# Substitutions in a minibinder against a Propionibacteriales nucleotidyltransferase family protein

The target is a nucleotidyltransferase family protein from Propionibacteriales, possibly a single domain of it.

Target sequence: MVRRSDLELVRYVVGRLEDAGVRAWVFGGWAAELLGLSAPRAHGDVDLLYPADDFGAVDGFLARGDVQEIEAKRFPHKRAFEVDGVMVELFLVQADEAGLFTDFWGVARHDWPADVFEVEAGGLRVASARAVTGYRAGWDELQAKLQGRRSG

The site includes a loop running from Gln68 to Pro76, the nearby Lys78, Glu89 and Trp105, and a helical stretch from Trp139 to Arg150. The binder, an 89-residue helical protein, meets it mainly with its third and fourth helices.

Starting binder sequence: MKYTLEELIKKAKEVLSNPKSSSEDFLDVIFAGLELFIEEYGNDSRVFFMILELEYYKKEYDEKGPGAFSKKSLKQAVKMVLKKLEELE

Folding the sequences together gives this model.
């Protein structure tokens, strides 16, 4: 069964994280809609970017047991939990001398634009339009690298 | 172990519905799913992220052994594999 998650759920999730000291930026399908990059549509998941050195604060929040963590989605770059049957995913965004990045599964570095965390829309922190469009373009490259490694 | 898509869907459902399923029963489905996705759907964009996730799962298992994951985590992983298998149907 697919239900359209609404903006109130997104605000609720971001608010729960904020109360726990976890600042997050809306990303993915909701970000595209909020920025006017796509038409309104049903969204199954809530995708968030989380700028930090590691998931320490998020892991503290999850350990409280206030939400149901999806432990199968524990990765170096990702944490996930469920609220009202909706999956929420946080992608870790780290910084080094070259800039802001996420290291997906330890095998594929994706670099974020410098403006990734500079935008608000609808009263929410939202990943920038460049971040949303750049991420989509980067996945074609990653998929090609993965296919090349399997092909030998 | 090699399964067809239909066989693995059936197996995943059997393992999820059986209260006596072990961590090994869940792992068997998870790794059979990885094998199927790579061998039969390796060029299909619908399984791209799933392959990466399951490859990380396999790496963690190979490094840390059978205790790498809780039974709850493995059951969740089987549910995710089943959902993907049904999308490919």
């Amino acid at each position: 069964m697919v239900r359209r998650s609404d903006l109130e759920l997104v605000r609720y999730v971001v608010g729960r994280l904020e109360d726990a000291g976890v600042r997050a930026w809306v990303f993915g399908g909701w970000a595209a809609e909020l920025l006017g990059l796509s038409a309104p549509r049903a969204h199954g998941d809530v995708d968030l970017l989380y700028p930090a050195d590691d998931f320490g604060a998020v892991d503290g929040f999850l350990a409280r047991g206030d939400v149901q963590e999806i432990e199968a989605k524990r990765f170096p770059h990702k944490r996930a939990f469920e609220v009202d049957g909706v999956m929420v995913e946080l992608f870790l965004v780290q910084a080094d001398e070259a800039g802001l990045f996420t290291d997906f599964w330890g095998v594929a570095r994706h670099d974020w634009p410098a403006d990734v965390f500079e935008v608000e829309a609808g009263g929410l922190r939202v990943a920038s339009a460049r971040a949303v469009t750049g991420y989509r373009a980067g996945w074609d490259e990653l998929q090609a690298k993965l296919q090349g490694r399997r092909s030998g | 172990m090699k399964y067809t898509l239909e066989e693995l869907i059936k197996k995943a459902k059997e393992v999820l519905s059986n209260p006596k399923s072990s961590s090994e029963d869940f792992l068997d489905v998870i790794f059979a799913g990885l094998e199927l996705f790579i061998e039969e759907y390796g060029n299909d964009s619908r399984v791209f992220f799933m392959i990466l996730e399951l490859e990380y799962y396999k790496k963690e298992y190979d490094e840390k052994g059978p205790g790498a994951f809780s039974k709850k985590s493995l059951k969740q992983a089987v549910k995710m594999v089943l959902k993907k298998l049904e999308e490919l149907e």

All structures and binding effects here come from prediction, not from laboratory tests. Each step makes substitutions in the incumbent, the best design so far, and is compared with it.

## Step 1: Y57F and A77V

The binder's Tyr57, in helix 3, rests against the target's Ala72, which Ala77 in helix 4 only grazes. Are Y57F and A77V predicted to be deleterious to binding?

Yes, and the starting design stays. The variant cannot be placed on the target with confidence, so neither the lost hydroxyl nor the bulkier valine can be singled out.

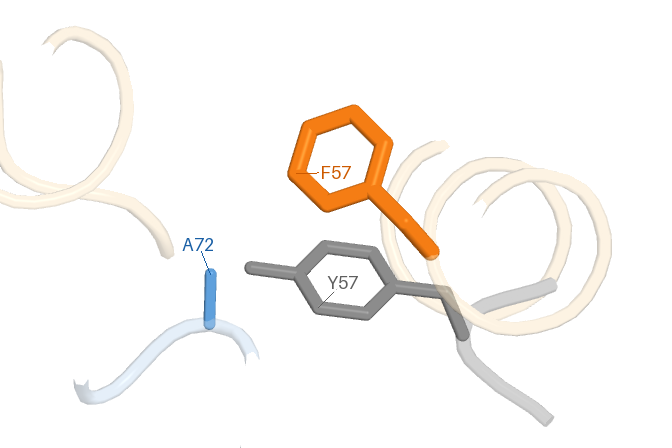
Y57F beside the target's Ala72, with the old side chain gray, the new one orange and target residues blue. The close-ups each come from a single predicted structure, whose polar contacts are dashed; the text follows the consensus of the predictions, so the two can differ.

## Step 2: Q76E and K79E

In helix 4, Gln76 hydrogen-bonds to the backbone of the target's Glu71 and Ala72, while Lys79 has no steady partner. Q76E with K79E: keep or toss?

Keep; predicted binding improves, making this the incumbent. Glu76 retains the backbone bonds and adds contact with the target's Ile70, while Glu79 stays unengaged. The binder's Lys72 now forms a salt bridge with Glu71 and bonds to the backbone of Glu69. A carboxylate suits backbone NH groups, which may explain the gain, though the two substitutions are not separated.

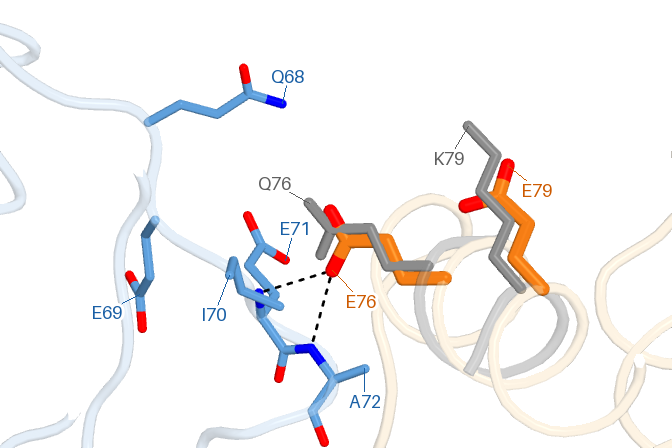
Q76E and K79E with the target loop from Gln68 to Ala72.

## Step 3: Y57H

Tyr57 now hydrogen-bonds to the backbone of the target's Ala72 and lies against Ala72 and Phe75. Is the Y57H variant predicted to be a stronger binder than the incumbent, or a weaker one?

A much stronger one, and it takes over. His57 keeps the backbone bond and the Phe75 contact but no longer leans on Ala72. A smaller polar ring may fit this loop more comfortably, although the contacts do not explain so large a gain.

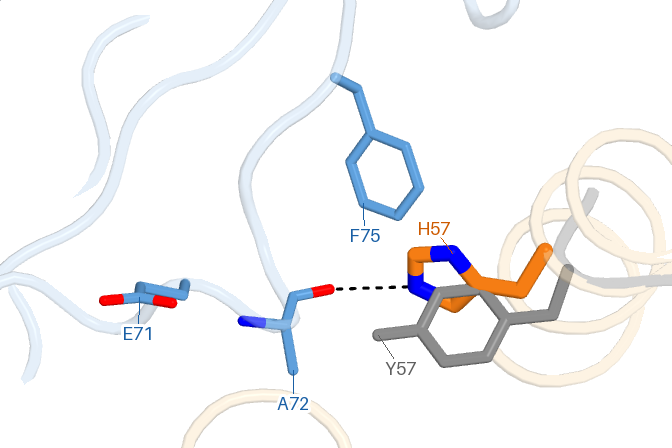
Y57H with the target's Glu71, Ala72 and Phe75.

## Step 4: S73A

The binder's Ser73, in helix 4, touches the target's Glu71. Does S73A hurt or help predicted binding?

Neither, so the incumbent stands. Alanine makes the same contact, suggesting that the serine hydroxyl contributes little.

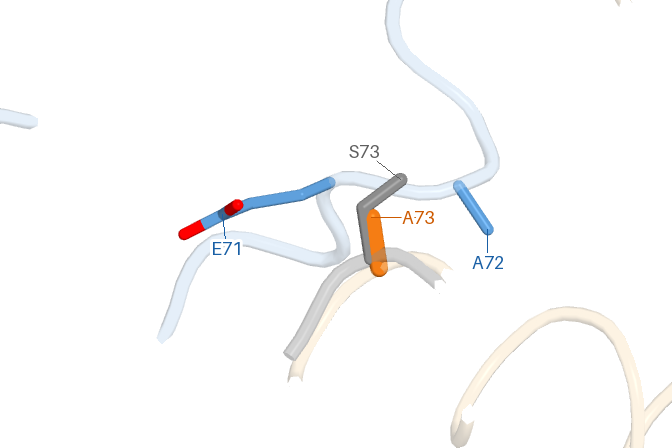
S73A with the target's Glu71 and Ala72.

## Step 5: E53T

Glu53, in helix 3, forms salt bridges with the target's Lys73 and Lys78, lies against Phe75 and Trp105, and sits near the like-charged Glu89. Is E53T deleterious to modelled binding?

Yes, severely, and it is dropped. Of those contacts, Thr53 retains only Phe75. A short, neutral side chain apparently can neither reach Trp105 nor answer the lysines' charge, and escaping Glu89 does not compensate.

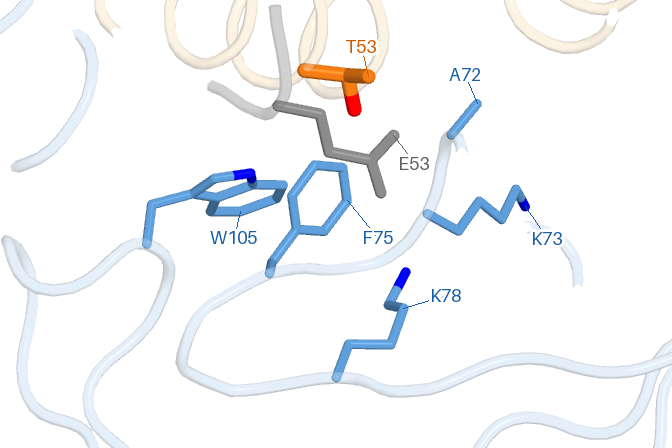
E53T with the target's Lys73, Phe75, Lys78 and Trp105.

## Step 6: P19G, L52M and E55A

Leu52, in helix 3, contacts the target's Trp105 and Trp139. Neither Glu55 in the same helix nor Pro19 in a loop has a steady partner in this incumbent. P19G, L52M and E55A: keep or toss?

Toss; predicted binding worsens greatly. No reliable bound arrangement emerges, so contacts offer no explanation. Glycine in place of proline could loosen the binder's fold, but any of the three might be responsible.

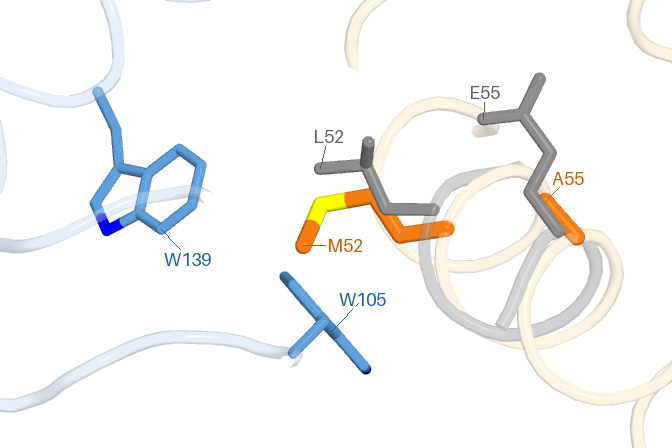
L52M and E55A laid onto the earlier design's pose, with the target's Trp105 and Trp139.

## Step 7: F49E, L52M and S70T

Phe49 and Leu52, in helix 3, both rest on the target's Trp105 and Trp139, and Ser70, in a binder loop, hydrogen-bonds to Glu71. Is the variant with F49E, L52M and S70T expected to bind more strongly or more weakly?

More strongly, and it becomes the incumbent. Glu49 still touches both tryptophans and adds a salt bridge to Lys78, despite lying near Glu89. Met52 keeps Trp105 and trades Trp139 for Leu146, while Thr70 preserves the bond to Glu71. The new salt bridge is a plausible contributor, but credit belongs to the set. Methionine at 52 is evidently tolerable in this company.

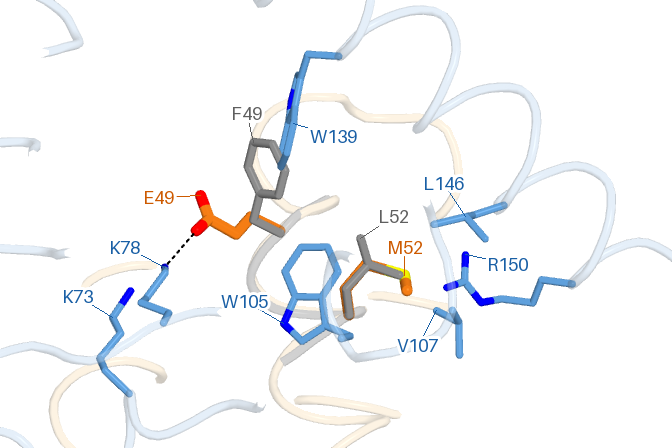
F49E and L52M with the target's Lys78, Trp105, Trp139 and Leu146.

## Step 8: G42Y, E53M and K72T

The backbone of Gly42, in a binder loop, bonds to the target's Gln147. Glu53 pairs with Lys73 and Lys78, and the binder's Lys72 holds Glu71 and the backbone of Glu69. Do G42Y, E53M and K72T hurt or help?

They hurt predicted binding and are set aside. Tyr42 adds a bond to the Gln147 backbone and touches Arg150. Met53 keeps glutamate's packing without its salt bridges, and Thr72 merely touches Glu71. The lost charge pairs probably outweigh the additions.

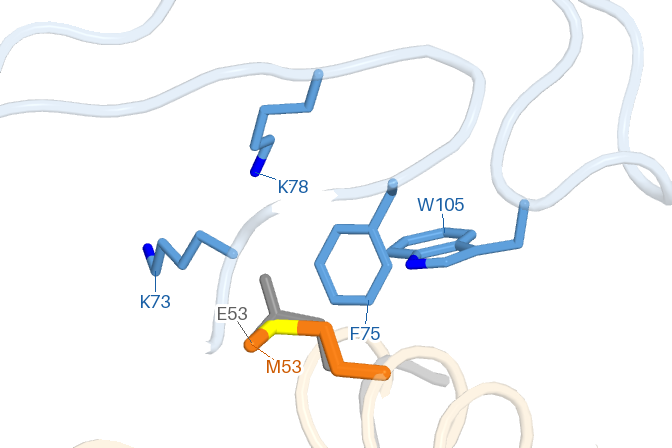
E53M with the target's Lys73, Phe75, Lys78 and Trp105.

## Step 9: F48Q and E76V

Phe48, in helix 3, nestles among the target's Trp139, Leu142, Gln143, Leu146 and Gln147. Glu76 touches Ile70 and bonds to the backbone of Glu71 and Ala72. Are F48Q and E76V predicted to be deleterious?

Yes, strongly, so the incumbent remains. Gln48 gains a hydrogen bond to Arg150 but leaves the tryptophan and both leucines. Val76 cannot make the backbone bonds, and the binder's Lys72 loses its polar contacts too. Both ends of the interface seem weakened, in unknown proportion.

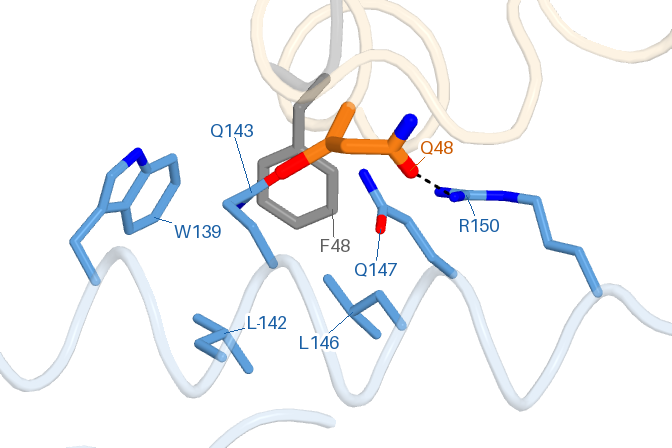
F48Q with the target's Trp139, Leu142, Gln143, Leu146, Gln147 and Arg150.

## Step 10: E49F, T70K and S73H

Glu49 pairs with the target's Lys78 and touches Trp105 and Trp139. Thr70 hydrogen-bonds to Glu71, which Ser73 also contacts. E49F, T70K and S73H: keep or toss?

Toss; computed binding falls sharply. Phe49 keeps the tryptophans but forfeits the salt bridge, Lys70 only brushes Glu71, and His73 presses against Glu71 and Ala72. The binder's Glu55 and Lys72 also lose their salt bridges, to Arg150 and Glu71 respectively. These accumulated polar losses are the likely cause.

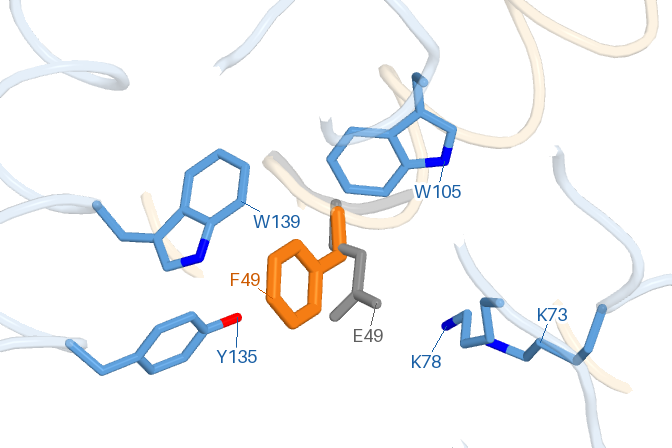
E49F with the target's Lys78, Trp105 and Trp139.

## Step 11: E76K

Glu76 lies against the target's Ile70 and bonds to the backbone of Glu71 and Ala72. Which better describes the E76K variant in the prediction: a stronger binder or a weaker one?

A far weaker one, and it is discarded. Lys76 keeps only Ile70, while the binder's Thr70 and Lys72 lose their hydrogen bonds to the same loop. Unlike glutamine or glutamate, lysine cannot accept hydrogen bonds with its side chain, which suggests that an acceptor here anchors its neighbors too.

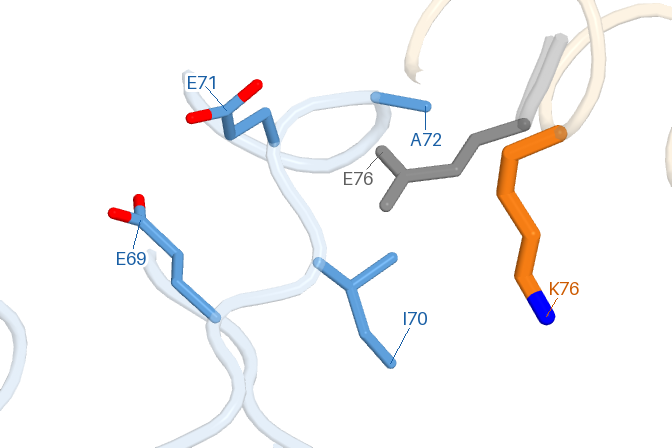
E76K with the target's Glu69, Ile70, Glu71 and Ala72.

## Step 12: F48H

Phe48 sits on the target helix, against Trp139, Leu142 and Leu146 as well as Gln143 and Gln147. Does F48H hurt or help modelled binding?

It hurts badly and is not kept. The prediction no longer settles on a trustworthy complex. Histidine is aromatic but smaller and more polar, and presumably covers this largely hydrophobic patch poorly.

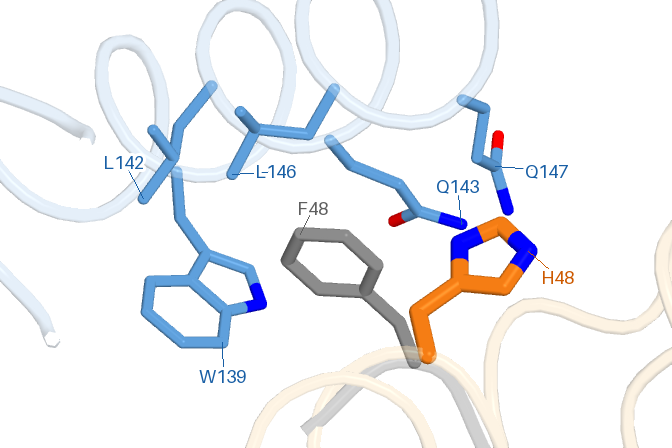
F48H laid onto the earlier design's pose, with the target's Trp139, Leu142, Gln143, Leu146 and Gln147.

## Step 13: S73E

The binder's Ser73 sits against the target's Glu71. Is S73E expected to be deleterious to binding?

Yes, very, and the incumbent holds. The binder docks differently, leaving Glu73 without a lasting contact. Since alanine is tolerated, the likely trouble is added bulk and a negative charge beside Glu71.

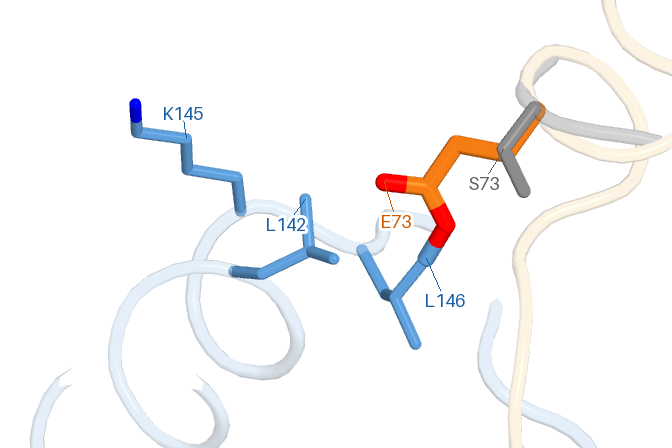
S73E with the old binder laid onto the new pose, near the target's Leu142, Lys145 and Leu146.

## Step 14: A77F

Ala77, in helix 4, makes only glancing contact with the target's Ala72. A77F: keep or toss?

Toss; predicted binding worsens. Phe77 does settle against Ala72, but the binder's Ser73 loses Glu71. The ring may nudge the helix away from the loop, and the earlier valine variant is also consistent with limited room.

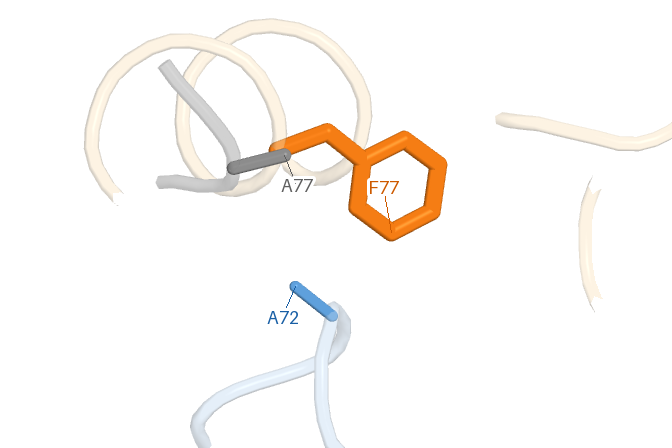
A77F with the target's Ala72.

## Step 15: F48I and E49F

Phe48 covers the target's helical patch from Trp139 to Gln147, while Glu49 pairs with Lys78 and touches Trp105 and Trp139. Do F48I and E49F give a stronger or a weaker predicted binder?

A much weaker one, which is left behind. Ile48 no longer reaches Trp139 or Leu142. Phe49 adds Leu146 to its tryptophan contacts but gives up Lys78. Hydrophobicity alone seems insufficient, though the loss cannot be divided between the positions.

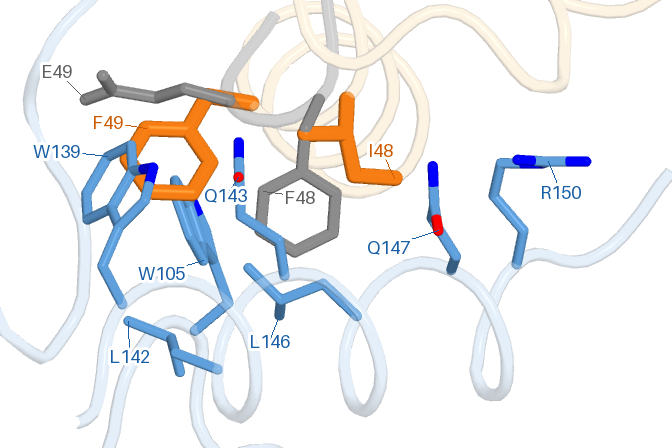
F48I and E49F with the target's Trp105, Trp139, Leu142 and Leu146.

## Step 16: M52L and K72H

Met52 touches the target's Trp105 and Leu146. The binder's Lys72 forms a salt bridge with Glu71 and bonds to the backbone of Glu69. Do M52L and K72H hurt or help?

They hurt computed binding, and the incumbent stays. Leu52 reaches only Trp105, and His72 touches Glu71 without either polar interaction. Both replacements are shorter, and either loss of reach could matter.

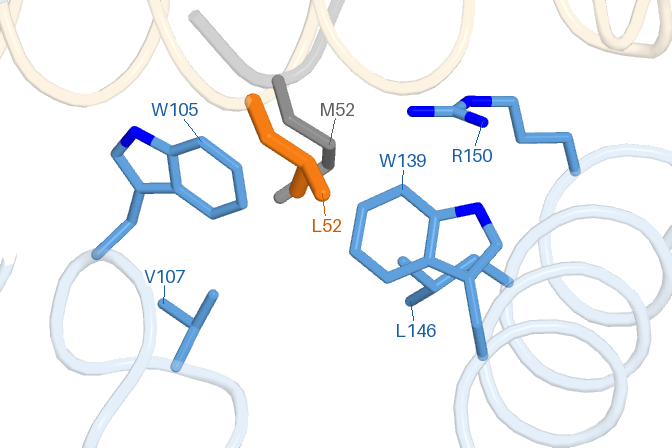
M52L with the target's Trp105, Trp139 and Leu146.

## Step 17: F48W, S73H and E76K

Phe48 fills the target's patch around Leu142 and Leu146, Ser73 touches Glu71, and Glu76 bonds to the backbone of Glu71 and Ala72. Are F48W, S73H and E76K deleterious to predicted binding?

Yes, greatly, and they are rejected. Trp48 hydrogen-bonds to Gln143 but loses Leu146, and His73 shifts to Ala72. Lys76 finds a salt bridge with the target's Glu82 but lacks the backbone bonds, and the binder's Lys72 loses its polar contacts. E76K is very damaging alone, so this says little about tryptophan at 48.

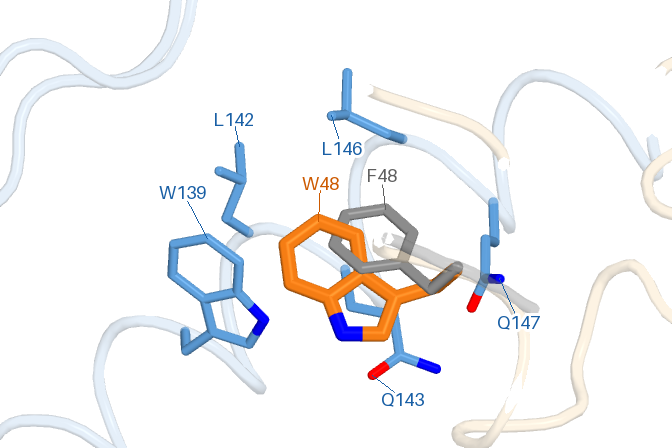
F48W with the target's Trp139, Leu142, Gln143, Leu146 and Gln147.

## The resulting design

The overall best comes from step 7 and carries F49E, L52M, Y57H, S70T, Q76E and K79E. It is predicted to bind far better than the starting design, with a confidently modelled interface.

Final binder sequence: MKYTLEELIKKAKEVLSNPKSSSEDFLDVIFAGLELFIEEYGNDSRVFEMIMELEYHKKEYDEKGPGAFTKKSLKEAVEMVLKKLEELE

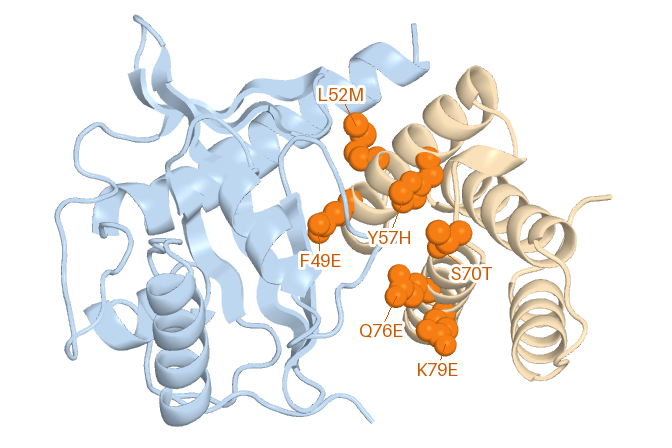
The whole final complex, with the target pale blue, the binder pale orange and side chains that differ from the start as orange spheres.

## What does this target want from a binder?

Against the target's helix, the predictions favor phenylalanine at binder position 48, covering Trp139, Leu142 and Leu146. In the middle of the site, they favor glutamate at 53 and, less certainly, at 49, where side chains can lie along aromatic rings while pairing with Lys73 or Lys78. Met52 spans Trp105 and Leu146, though its contribution is never isolated.

Along the target's loop, they favor hydrogen bonds to the backbone, from histidine at 57 and an acceptor such as glutamate at 76. The best design also has a hydroxyl at 70 and lysine at 72 facing Glu71, with small residues at 73 and 77.

The predictions argue against a smaller, polar residue at 48, a short neutral one at 53, acid at 73, lysine at 76 and bulk at 77.